The target is a viral endonuclease.

Target sequence: MNKQQKIELTQRKELQSDGWHVSQAQSIKSNDGFTNESMQHLVAKLSAAMCLSEIGYRINTEVAHKNGHAEIDLLAYGCADRLTYAVEIETDPDKKRMKEKRCKYLTEHIDDMLVIDLNDMPENMIAAQSFIERELNVCQASR

Starting minibinder sequence: MSEEEKEGKRQRDMADLKRKALKILRELPPEEGGKIVFRLAAYLDPEDRNNREFIDFLMQFVDENGKLDPEKLN

All complexes here are computed models, and every binding outcome is predicted from them rather than measured.

## Trial 1: Position 35

The change p.Lys35His replaces a lysine in binder helix 2 that only grazes target Ser30. Predicted affinity is essentially unchanged, and the starting design remains the baseline. The histidine hydrogen-bonds to target Ser30 and rests against it and Asp32, while binder Arg39 loses its contact with that serine. Gains and losses may offset each other.

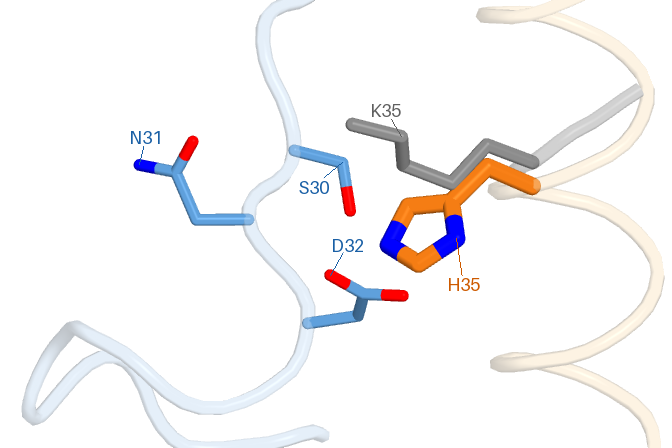
The p.Lys35His site, with the old side chain in gray, the new one in orange, and target Ser30, Asn31 and Asp32 in blue. These views use one predicted model apiece and draw its polar contacts as dashes; some don't hold up in repeat predictions, and the text doesn't count them.

## Trial 2: Position 23

In binder helix 1, p.Lys23Arg alters a residue lying against target Ser53 and Glu54. The variant is about level by the score and is not kept. Arginine retains the serine contact and forms a salt bridge with target Glu54. Binder Arg19 already pairs with that glutamate, so another partner may add little.

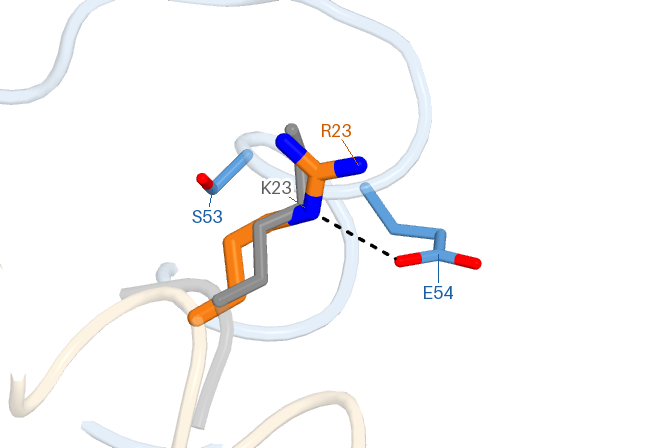
The change p.Lys23Arg beside target Ser53 and Glu54.

## Trial 3: Position 35

With p.Lys35Tyr, a large aromatic ring replaces the helix 2 lysine that brushes target Ser30. Predicted affinity holds steady, and the baseline stands. The tyrosine finds no lasting target contact. Lysine, histidine and tyrosine fare alike, suggesting that this position contributes little in the starting design.

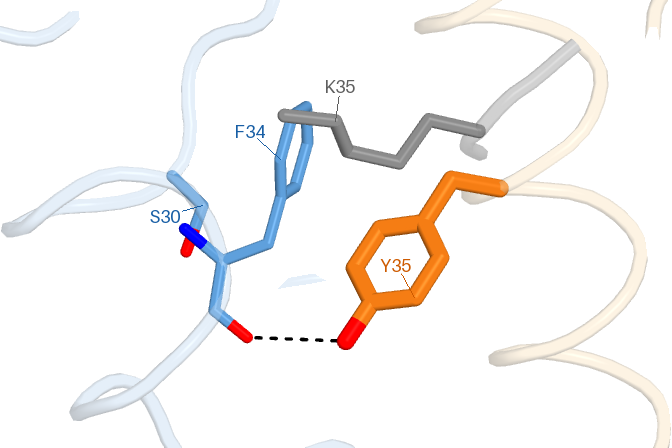
The change p.Lys35Tyr with target Ser30 and Phe34.

## Trial 4: Position 50

Binder Asn50, in helix 3, leans on target Ile126, and p.Asn50Tyr enlarges it. By the score, the two designs are comparable, so asparagine stays. Tyrosine touches the same isoleucine, while binder Leu17 reaches target Met50 and binder Asp48 hydrogen-bonds to target Asn124. The ring apparently fits without offering more than the smaller amide.

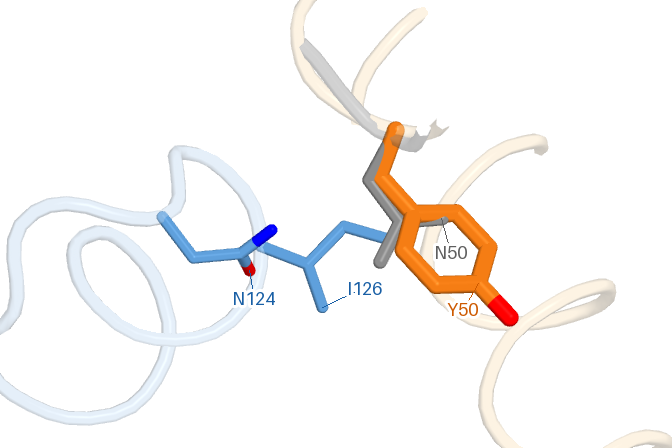
The change p.Asn50Tyr near target Asn124 and Ile126.

## Trial 5: Position 13

The change p.Asp13Trp puts a bulky indole in helix 1, where the aspartate sits against target Ile126. Predicted affinity decreases sharply, and the change is dropped. The modelled pose is too uncertain for contacts to explain the loss. Tryptophan may be too large here, even beside a hydrophobic target residue.

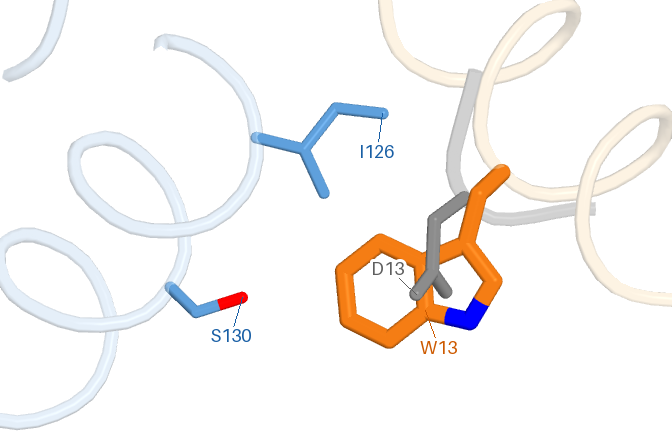
The change p.Asp13Trp with target Ile126 and Ser130.

## Trial 6: Position 54

In helix 3, p.Phe54Asp exchanges a ring that rests on target Met125 for a short acid. This variant is far inferior by the score, so phenylalanine stays. The aspartate has no stable target contact, and binder Leu40 separates from target Leu46, although polar contacts appear elsewhere. The likely cost is lost hydrophobic packing around the methionine, which a carboxylate cannot replace.

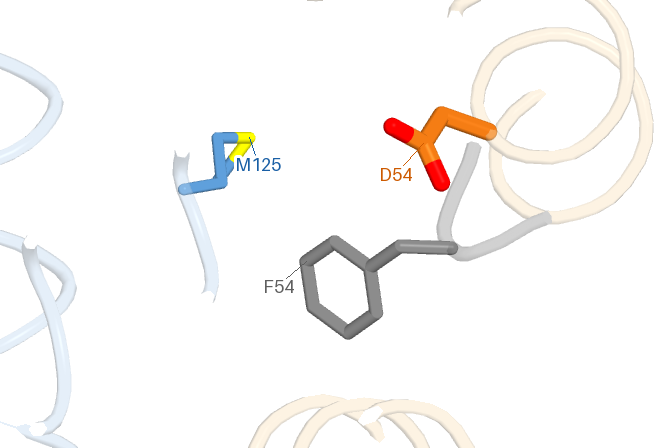
The change p.Phe54Asp alongside target Met125.

## Trial 7: Position 27

Binder Glu27, in helix 1, touches target Gln26 and forms a salt bridge with target Arg58; p.Glu27Arg reverses its charge. A large decrease in predicted affinity follows, and the baseline is retained. The new arginine still meets target Gln26 but places a positive charge near target Arg58. Turning attraction into repulsion probably accounts for the loss, which new packing of binder Leu17 and Ile24 against target Met50 does not rescue.

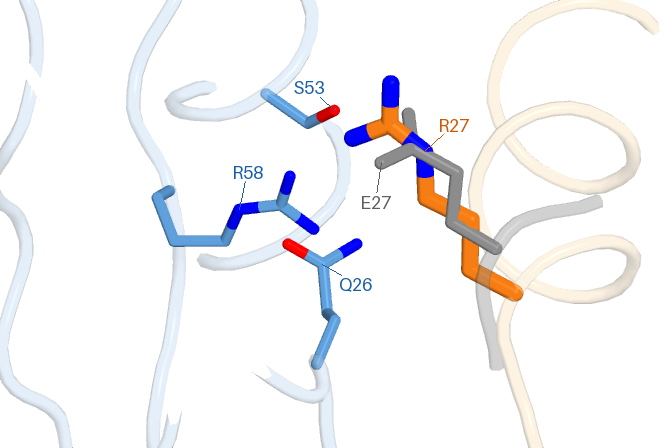
The change p.Glu27Arg among target Gln26, Ser53 and Arg58.

## Trial 8: Position 20

The change p.Lys20Tyr replaces a helix 1 lysine that lies along target Glu54 and makes a salt bridge with target Glu133. The result is markedly inferior by the score and is discarded. The tyrosine cannot be placed reliably, so its contacts are unknown. Plausibly, a rigid, neutral ring suits this acidic patch much less than a flexible, positive side chain.

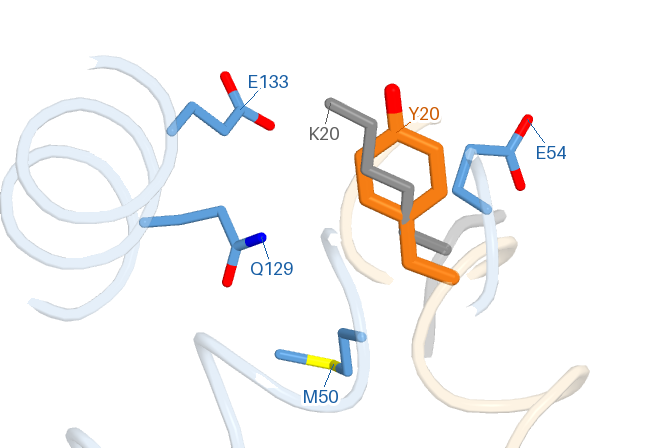
The change p.Lys20Tyr with target Met50, Glu54, Gln129 and Glu133.

## Trial 9: Position 17

Binder Leu17 nestles against target Met125 and Gln129 from helix 1, and p.Leu17Tyr makes it aromatic. Predicted affinity decreases steeply, leaving leucine in place. No dependable pose emerges to show why. One possibility is that the longer ring and its hydroxyl do not fit the space that leucine occupies.

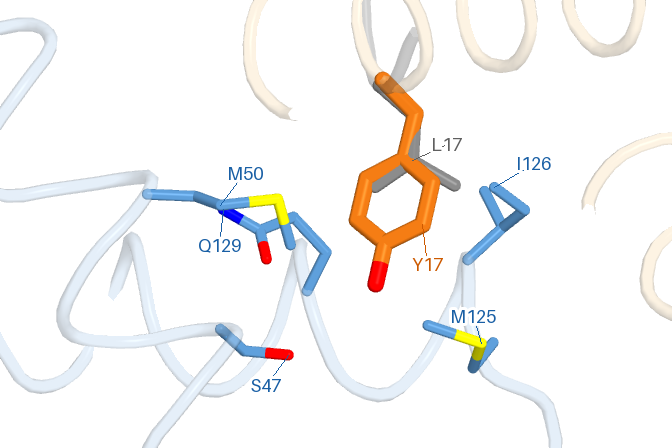
The change p.Leu17Tyr amid target Ser47, Met50, Met125, Ile126 and Gln129.

## Trial 10: Position 13

With p.Asp13Ser, the helix 1 aspartate beside target Ile126 becomes smaller and neutral. There is no appreciable shift in predicted affinity, and the change is not adopted. Serine preserves the isoleucine contact. Together with the tryptophan result, this suggests that size matters more than charge here.

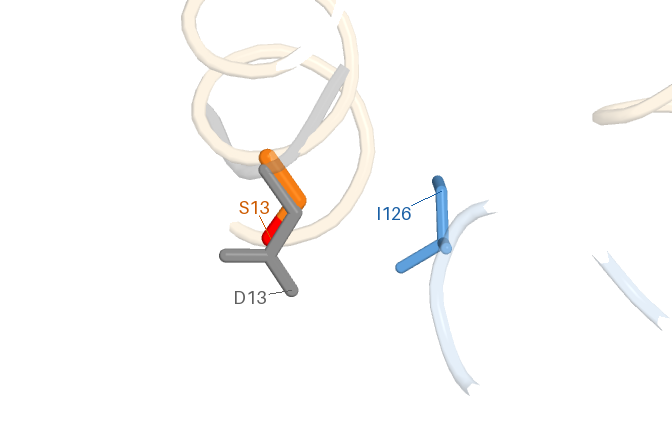
The change p.Asp13Ser next to target Ile126.

## Trial 11: Position 39

The change p.Arg39Glu reverses the charge of a helix 2 residue in contact with target Ser30, Met39 and Leu42. The variant is superior by the score and becomes the baseline.

Glutamate keeps the methionine and leucine contacts and hydrogen-bonds to target Ser30. Elsewhere, binder Leu17 and Ile24 settle against target Met50, while binder Leu28 leaves target Gln26 and Ser27, and binder Glu32 loses its hydrogen bond to the backbone of target Ile28. The shorter acid may suit this partly polar, partly hydrophobic site and let the helices seat more favorably. The contacts do not separate these effects.

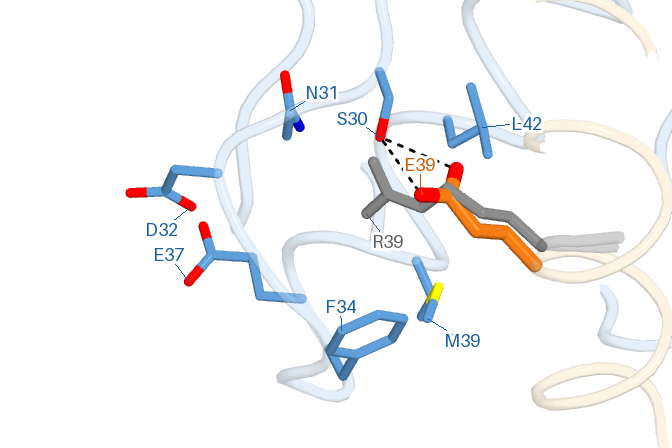
The change p.Arg39Glu with target residues including Ser30, Asp32, Glu37, Met39 and Leu42.

## Trial 12: Position 44

On the baseline carrying Glu39, p.Leu44Ile reshapes a binder loop residue that touches target Met125. Predicted affinity stays about the same, so leucine is retained. Isoleucine meets the same methionine, with some rearrangement around binder Lys23 and Ile24. Either branched hydrophobic side chain seems adequate here.

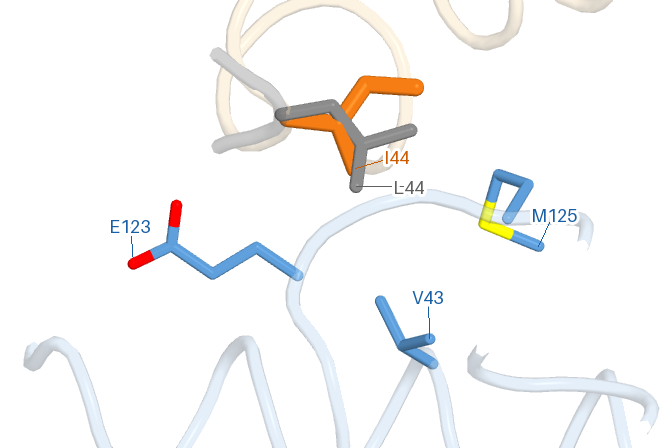
The change p.Leu44Ile near target Val43, Glu123 and Met125.

## Trial 13: Position 17

The change p.Leu17Ala trims the helix 1 leucine, which now contacts target Met50, Met125 and Gln129. The design is roughly equal to the baseline by the score and is set aside. Alanine only skims target Met50 and Ile126, but binder Ala21 gains contact with that methionine, perhaps compensating. Given the tyrosine result, this position appears to tolerate lost bulk much more readily than added bulk.

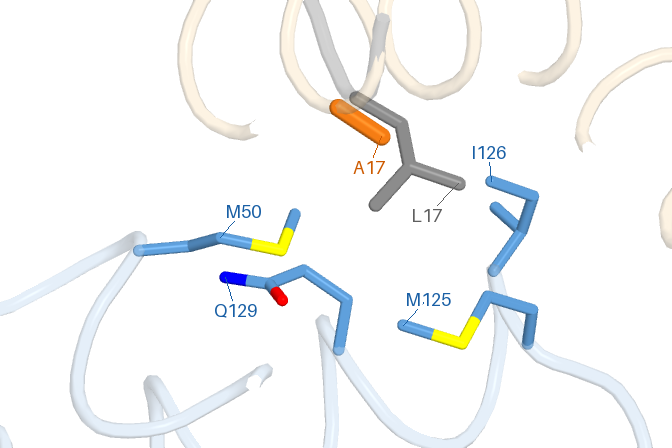
The change p.Leu17Ala with target Met50, Met125, Ile126 and Gln129.

## Trial 14: Position 50

In helix 3, p.Asn50Asp converts the amide resting on target Ile126 into an acid of similar size. Predicted affinity increases, and the change joins Glu39 in the baseline.

Aspartate keeps the isoleucine contact and adds a hydrogen bond to target Asn124. Binder Asp48 also bonds to that asparagine, while binder Asn51 stops packing against it. The Asp48 bond appeared with p.Asn50Tyr too, without benefit, so the likelier cause is the new carboxylate, a good hydrogen-bond acceptor.

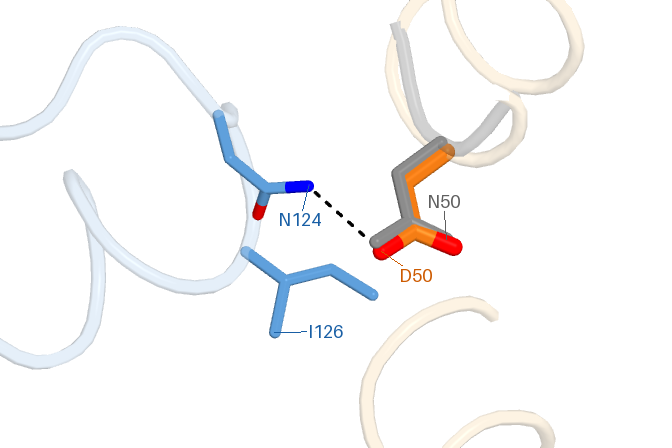
The change p.Asn50Asp beside target Asn124 and Ile126.

## Trial 15: Position 28

Binder Leu28, in the loop after helix 1, touches target Ile28; p.Leu28Met makes it longer and more flexible. The variant is neither superior nor inferior by the score, and the baseline stands. Methionine reaches target Gln26 as well as Ile28, and binder Tyr43 hydrogen-bonds to target Asn36, but binder Glu39 parts from target Met39. Contacts seem to be redistributed with little net effect.

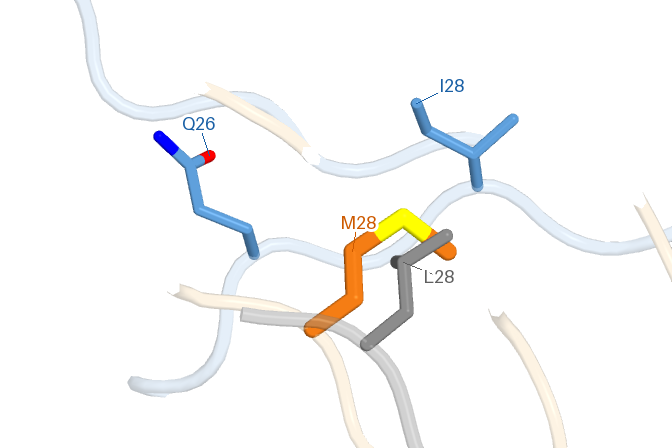
The change p.Leu28Met with target Gln26 and Ile28.

## Trial 16: Position 23

The change p.Lys23Pro puts proline into helix 1, replacing a lysine that now hydrogen-bonds to the backbone of target Ser53. Predicted affinity hardly moves, and lysine stays. Proline makes no persistent target contact. As arginine was also neutral, this side chain probably matters little to the modelled interface, although proline generally destabilizes helices.

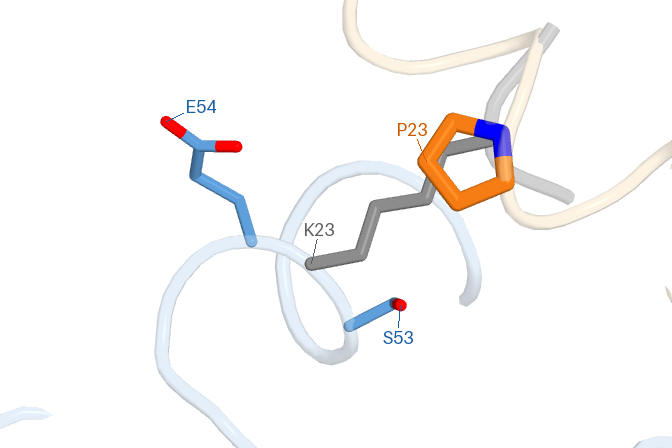
The change p.Lys23Pro alongside target Ser53 and Glu54.

## The resulting design

The best design carries p.Arg39Glu and p.Asn50Asp, and it is far superior to the starting design by the score. Its interface is modelled with confidence.

Final sequence: MSEEEKEGKRQRDMADLKRKALKILRELPPEEGGKIVFELAAYLDPEDRDNREFIDFLMQFVDENGKLDPEKLN

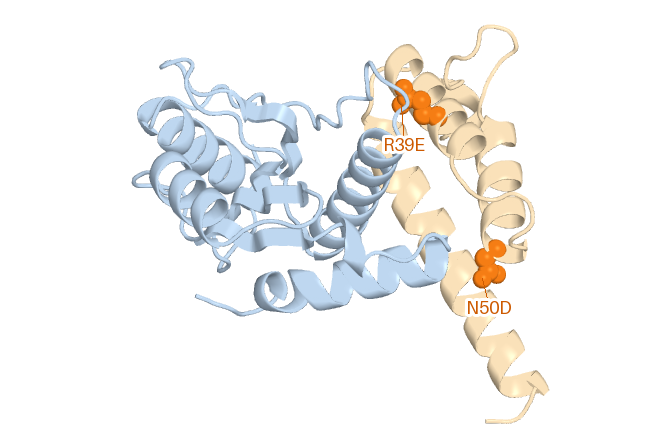
The final complex, with the target in pale blue, the binder in pale orange, and the side chains from p.Arg39Glu and p.Asn50Asp as orange spheres.

## What the target wants

The predictions favor acids at binder positions 39 and 50. Asp50 hydrogen-bonds to target Asn124 while touching target Ile126. Glu39 lies against target Met39 and Leu42. In the final model it is binder Lys35 that bonds to target Ser30, so the glutamate's benefit may not depend on that serine.

They also favor keeping complementary charges on helix 1, with binder Glu27 facing target Arg58 and binder Lys20 facing target Glu133. Target Met125 appears to want hydrophobic cover, supplied by binder Phe54 and by leucine or isoleucine at position 44. Binder Ile24, Ile36 and Tyr43 provide further packing, but their importance is untested.

The substitutions to avoid, by these predictions, are large aromatics at binder positions 13, 17 and 20, a positive charge at 27, and a short acid at 54. Smaller residues are tolerated at 13 and 17, and the alternatives tried at 23, 28 and 35 make little difference even when they add contacts. Overall, the models favor matched charges, preserved hydrophobic packing and compact acidic side chains near the target's polar loops.